# Side-chain replacements in a minibinder against ribosome-binding factor A

The binder covers a helix near the C terminus of Polyangiaceae ribosome-binding factor A, where hydrophobic side chains lie among charged ones, and reaches the neighbouring strands and another helix. It is a helical minibinder of 66 residues. All structures and binding outcomes here are computed, and none is measured.

Target sequence: MSGAVKRSSRVSERLREELSALLRGLNDPRVVGALVTRVEMPDDLQSAKVFVRRELGPGDEKDRRDLIKGLQAASGKLRREAGQALGLRYSPELRFFYDDAQEAVTRVEELLQEIKRDESGKPS

Starting binder: SSPYYAIFRYLINYGEYDLVERIYRYLRRRKGLGREIVAILQDLYDESDDDDRDLRRMFRRIARSQ

Predicted starting complex, target first:
């Protein structure tokens, strides 16, 4: 059923799109190949959780930390430019998180199947 | 660099606290990994600045079960 989409959901999707474009213009080598996968915003639109990964795989833990550090160093610029592009009176504060979904989802599914088999084998 | 670090970071960042507990209990009971996973969860909890009552409650339950 078509219904009203929350403003925070519409703004989150536009922010994801705009940040995706803006990331390509950064010159910091720490953020090469960065992809925005998800943006979460509360209804008041004052902050945004921005989930990111590398296009060519996760690398090691240092590569993940470097990505987040580089994005956080650019956060003021990204916040200002994205807010202007979206026409927001107050630009949201950007907090960057590494998105482990690519590495984690299959492993979580495997563990849940192991748990399900283990629980099925137990007498009740 | 434990493979479980990415799993638990993913689950916590997505708010899946019930799955965190379920997976922790399985790994503790069936793999003997209780201390390792508590150390990972403590580290992830310490990195969190959010005043998330559900995260705090989840972590306290796990810490008591050691």
């Amino acid at each position: 059923m078509s219904g009203a989409v929350k403003r925070s959901s519409r703004v989150s999707e536009r922010l994801r799109e705009e940040l995706s474009a803006l990331l390509r213009g950064l010159n910091d080598p720490r953020v090469v190949g960065a992809l925005v996968t998800r943006v979460e915003m509360p209804d008041d639109l004052q902050s945004a959780k921005v989930f990111v990964r590398r296009e060519l795989g996760p690398g090691d833990e240092k590569d993940r930390r470097d990505l987040i550090k580089g994005l956080q160093a650019a956060s003021g610029k990204l916040r200002r430019e994205a807010g202007q592009a979206l026409g927001l009176r107050y630009s949201p504060e950007l907090r960057f998180f590494y998105d482990d979904a690519q590495e984690a989802v299959t492993r979580v599914e495997e563990l849940l199947q192991e748990i399900k088999r283990d629980e099925s084998g137990k007498p009740s | 660099s434990s493979p479980y670090y990415a799993i638990f970071r993913y689950l916590i960042n997505y708010g899946e606290y019930d799955l965190v507990e379920r997976i922790y209990r399985y790994l503790r009971r069936r793999k003997g990994l209780g201390r390792e996973i508590v150390a990972i969860l403590q580290d992830l909890y310490d990195e969190s600045d959010d005043d998330d009552r559900d995260l705090r409650r989840m972590f306290r339950r796990i810490a008591r079960s050691q």

Each round makes replacements in the binder and is compared with the baseline, the best design up to that point.

Round 1. If Tyr14 in helix 1 is changed to Asn, predicted binding improves. The tyrosine lies against target Arg38 and Phe51 and hydrogen-bonds to Asp99, whereas the asparagine hydrogen-bonds to Arg38. Elsewhere, binder Tyr5 meets target Glu61 and binder Glu47 pairs with target Arg65, so the smaller side chain may let the binder settle differently. Asn14 is carried forward.

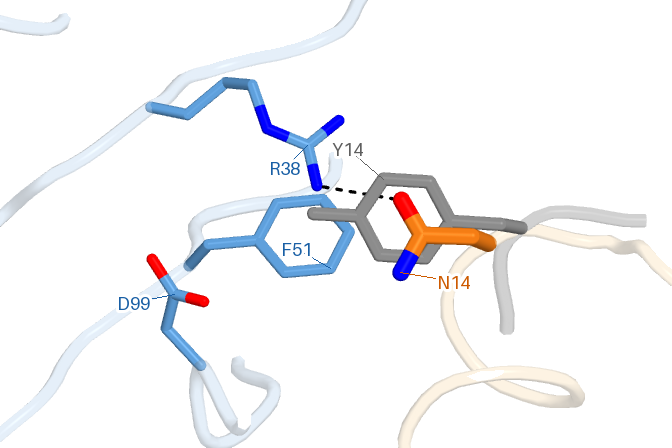
Tyr14 to Asn, with the old side chain in gray, the new one in orange, and target Arg38, Phe51 and Asp99 in blue. Here and below, any dashes link polar atoms that lie close in one sampled model; the text follows the consensus of the predictions, so the two can differ.

Round 2. The Pro3 to Glu variant is predicted to bind about as well as the baseline. In helix 1, a glancing contact with target Arg107 becomes a salt bridge, but binder Lys31 loses its bridge to target Glu114, which may cancel the gain. Pro3 stays.

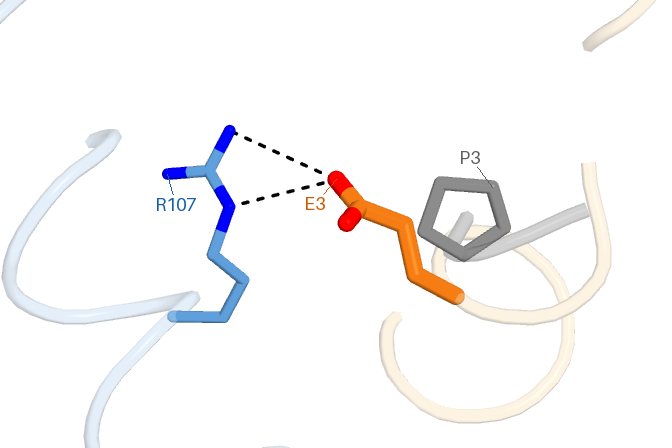
Pro3 to Glu beside target Arg107.

Round 3. Should Tyr5 and Arg9 both become Lys, recognition of the target is expected to deteriorate sharply. Tyr5 rests on target Glu61, and Arg9 forms salt bridges with target Glu61 and Asp100. Neither lysine holds a lasting contact, suggesting that positive charge alone does not secure helix 1 to this acidic patch. Both are discarded.

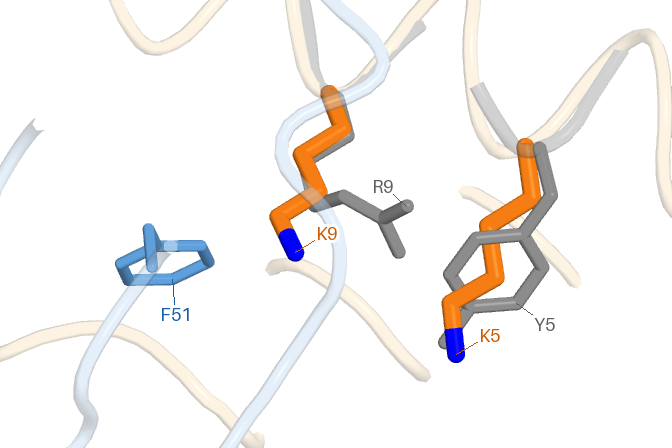
Tyr5 to Lys and Arg9 to Lys, with target Phe51 and the old binder superimposed on the new pose.

Round 4. If Ala6 is changed to Ile and Tyr26 to Phe, modelled binding improves. Ile6 lies on target Asp100, as the alanine does. In helix 2, Phe26 gives up the hydrogen bond to target Glu114 but keeps its ring against Glu114, Ile115 and Asp118. Both positions become more hydrophobic, though the contacts do not explain the gain or show which is responsible. Both enter the baseline.

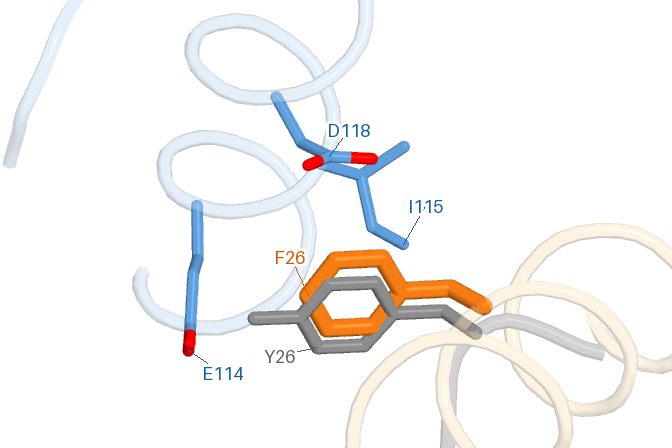
Tyr26 to Phe beside target Glu114, Ile115 and Asp118.

Round 5. The variant with Tyr10 to Phe and Asn14 to Ser is computed to be a much poorer binder. Phe10 retains target Ala101, Ala104 and Val105 but no longer reaches Asp100 or Val108. Ser14, probably too short, loses the hydrogen bond to target Arg38. Either loss could matter, and neither replacement is kept.

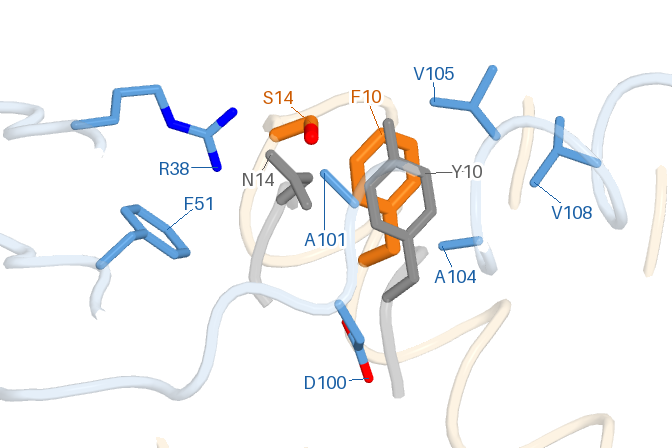
Tyr10 to Phe and Asn14 to Ser, with target residues including Arg38, Asp100 and Val108.

Round 6. Should Ile23 become Phe and Asp49 become Pro, predicted recognition falls steeply. The larger ring in helix 2 adds target Val108 and Leu111 to existing contacts with Leu112 and Ile115. The proline, however, removes a loop salt bridge to target Arg95, and binder Arg9 parts from target Glu61. Added bulk or a restricted loop may displace the binder. The baseline stands.

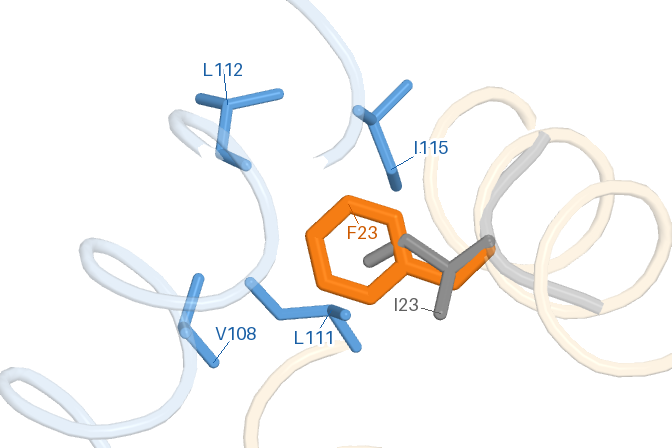
Ile23 to Phe among target Val108, Leu111, Leu112 and Ile115, with the old binder superimposed on the new pose.

Round 7. If Phe26 returns to Tyr and Arg30 is changed to Asn, binding is predicted to be severely compromised. Tyr26 recovers its hydrogen bond to target Glu114, but the short, neutral Asn30 only grazes target Asp118, where arginine forms a salt bridge. The missing charge pair is a plausible cause, although it is not tested alone. Both replacements are dropped.

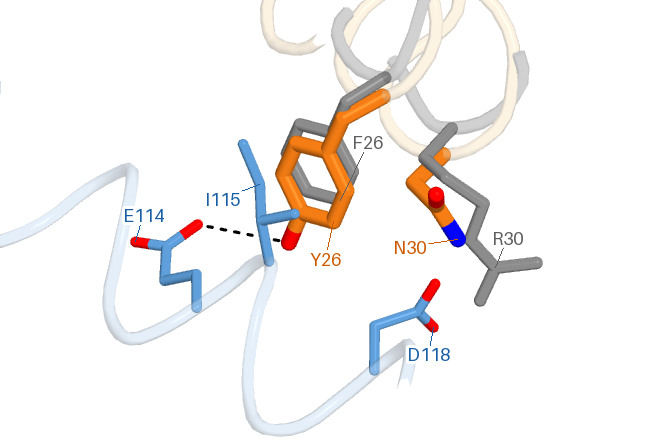
Phe26 to Tyr and Arg30 to Asn beside target Glu114, Ile115 and Asp118.

Round 8. The variant with Leu11 to Val and Leu27 to Ile binds far less well in the prediction. Position 11 largely withdraws from target Val108, position 27 loses its light touch on target Leu111, and binder Arg9 again separates from target Glu61. Beta-branched side chains may fit these helices less well than leucine. Both leucines stay.

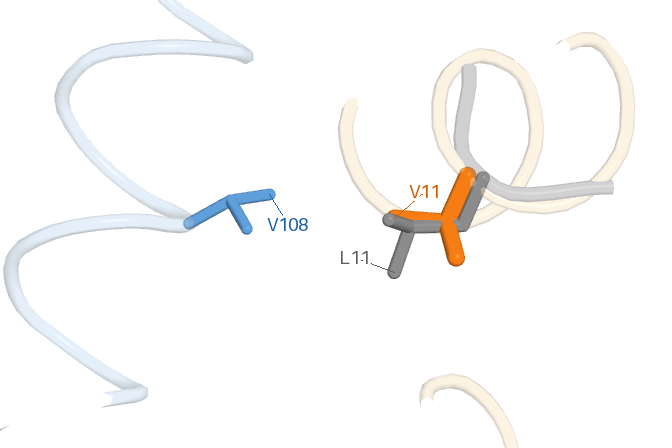
Leu11 to Val near target Val108, with the old binder superimposed on the new pose.

Round 9. Should Pro3 become Glu and Lys31 become Arg, recognition is expected to deteriorate. Glu3 pairs with target Arg107 and Arg31 preserves the salt bridge to target Glu114, while binder Arg9 stops resting on target Arg64. These contacts offer no clear explanation, and the baseline is unchanged.

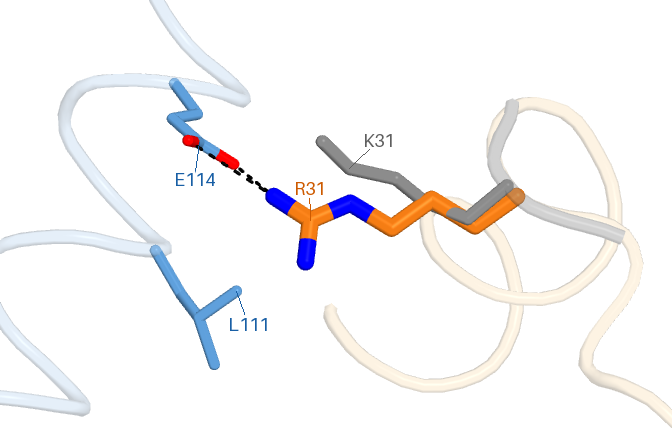
Lys31 to Arg beside target Leu111 and Glu114.

Round 10. If Asp50 is changed to Gly and Asp51 to Tyr, computed binding improves. Neither loop aspartate engages the target steadily, but Tyr51 lies against Arg95 and Phe97 on the target's strands and hydrogen-bonds to target Lys49. Its ring and hydroxyl appear suited to this aromatic and basic surface, while glycine may help the loop place it. Their effects are not separated, and both are carried forward.

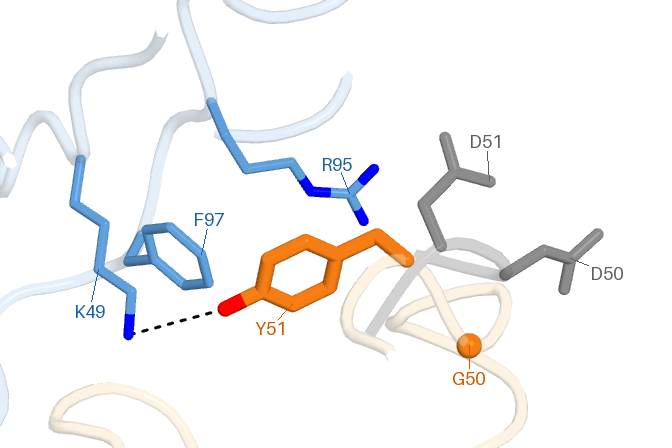
Asp50 to Gly and Asp51 to Tyr beside target Lys49, Arg95 and Phe97.

Round 11. The Arg9 to Gln variant is predicted to be a far weaker binder. Arginine bridges target Glu61 and Asp100 despite the nearby positive charge of target Arg64. Neutral glutamine cannot form salt bridges, which may explain the result, but the modelled complex is too uncertain for its contacts to be described. Arg9 stays.

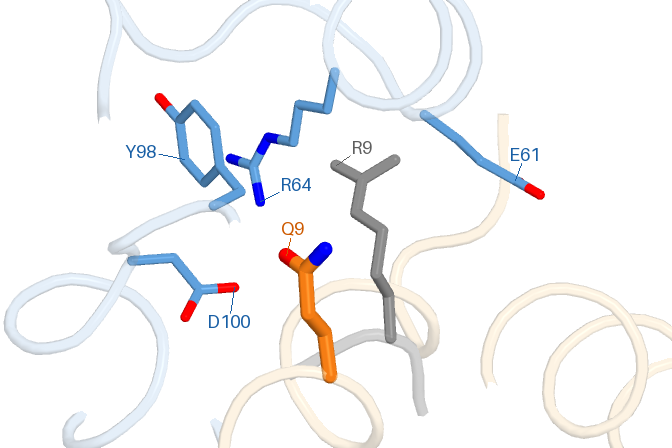
Arg9 to Gln with target Glu61, Arg64, Tyr98 and Asp100.

Round 12. Should Pro3 become Glu and Leu55 become Phe, predicted recognition continues essentially unaltered. Glu3 again pairs with target Arg107, and position 55 in helix 4 has no stable target contact with either side chain. Losses elsewhere, including the hydrogen bond between binder Tyr51 and target Lys49, may offset the new bridge. Neither is adopted.

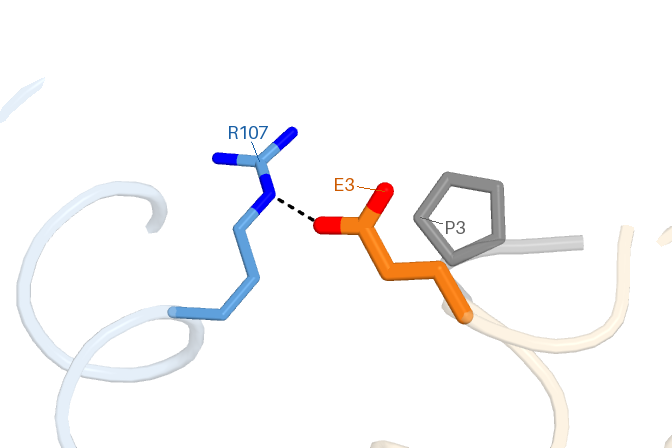
Pro3 to Glu with target Arg107.

Round 13. If Tyr4 is changed to Phe and Ser48 to Lys, modelled binding is greatly compromised. Position 4 loses a marginal contact with target Leu111, and position 48 in helix 3 loses a backbone hydrogen bond to target Arg95. Binder Asn13 and Tyr51 also lose their hydrogen bonds to target Lys49. A long, positive side chain may disturb the fit against these basic strands, though Phe4 could contribute. Both are discarded.

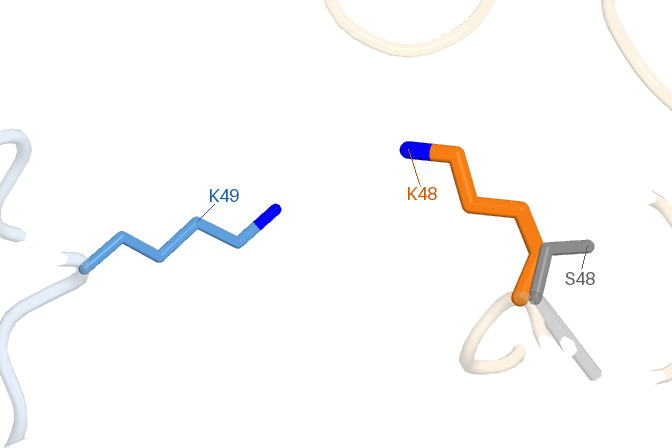
Ser48 to Lys with target Lys49 and the old binder superimposed on the new pose.

Round 14. The Arg30 to Lys variant is computed to be roughly equivalent to the baseline. Lysine keeps both the packing and the salt bridge with target Asp118. Together with round 7, this suggests that either long, positive side chain serves here. Arg30 is retained.

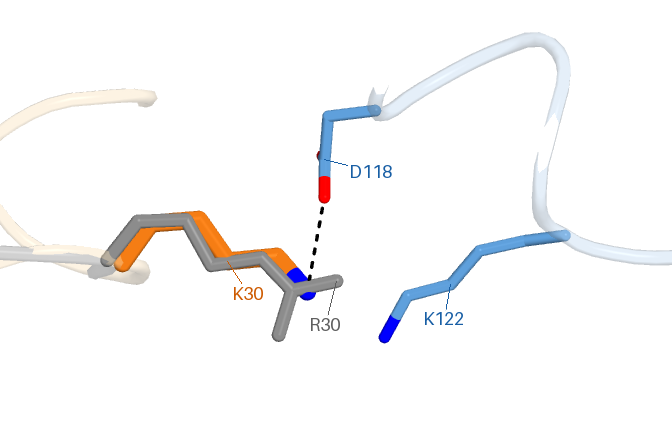
Arg30 to Lys beside target Asp118 and Lys122.

Round 15. Should Ile6 become Met and Arg9 become Ser, recognition is expected to deteriorate severely. Methionine covers target Asp100, Glu103 and Ala104, as isoleucine does. Serine hydrogen-bonds to target Asp100, but the arginine's salt bridges are gone, the likelier cause given round 11. The baseline stands.

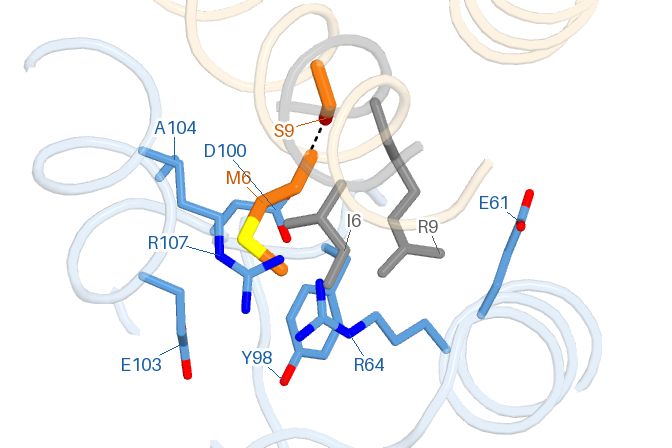
Ile6 to Met and Arg9 to Ser, with target residues including Glu61, Asp100, Glu103 and Ala104.

Round 16. If Arg53 is changed to Glu, predicted binding is about the same. Neither side chain at this helix 4 position holds on to the target, which probably explains why the charge reversal is tolerated. Arg53 stays.

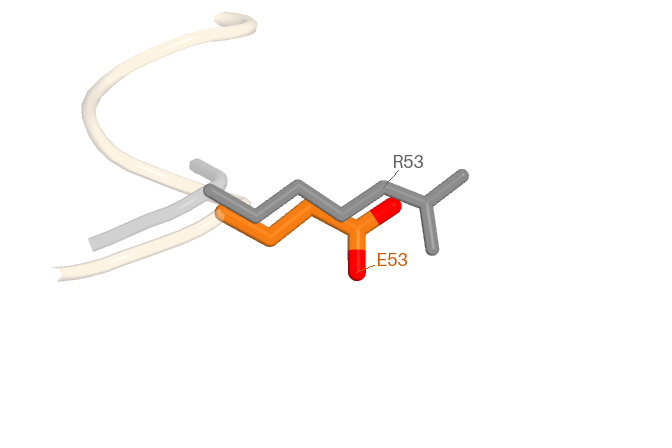
Arg53 to Glu, with no target residue near enough to be drawn.

The best design combines Ala6 to Ile, Tyr14 to Asn, Tyr26 to Phe, Asp50 to Gly and Asp51 to Tyr. It is predicted to bind far better than the starting binder, and its interface is modelled with confidence.

Final binder: SSPYYIIFRYLINNGEYDLVERIYRFLRRRKGLGREIVAILQDLYDESDGYDRDLRRMFRRIARSQ

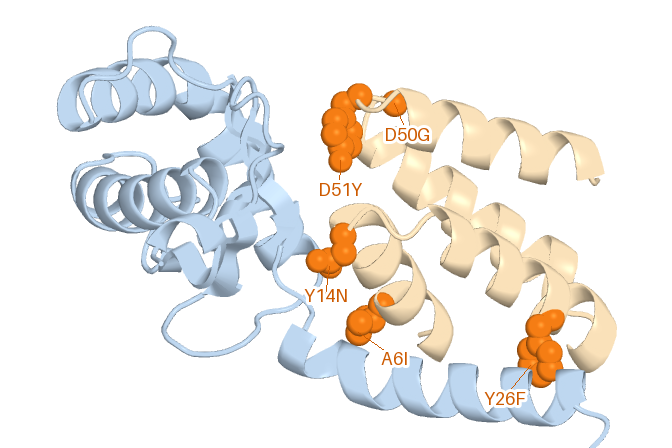
The final complex, with the target in pale blue, the binder in pale orange and the side chains that differ from the start as orange spheres.

Along the target's helix, the predictions favor hydrophobic and aromatic side chains, supplied by binder Ile6, Ile7, Tyr10, Ile23 and Phe26. Charge pairs flank them: arginine at position 9 meets target Glu61 and Asp100, and arginine or lysine at position 30 meets target Asp118. Toward the strands, the predictions favor binder Asn14 facing target Arg38, and a Gly50–Tyr51 loop that sets a ring against target Arg95 and Phe97.

The clearest change to avoid is the loss of Arg9. Evidence from paired replacements also argues against trimming binder positions 10, 11 or 30, and against Ser14, Phe23, Lys48 or Pro49. An added contact, such as the salt bridge to target Arg107, brings no predicted benefit in these rounds when it comes at the expense of others.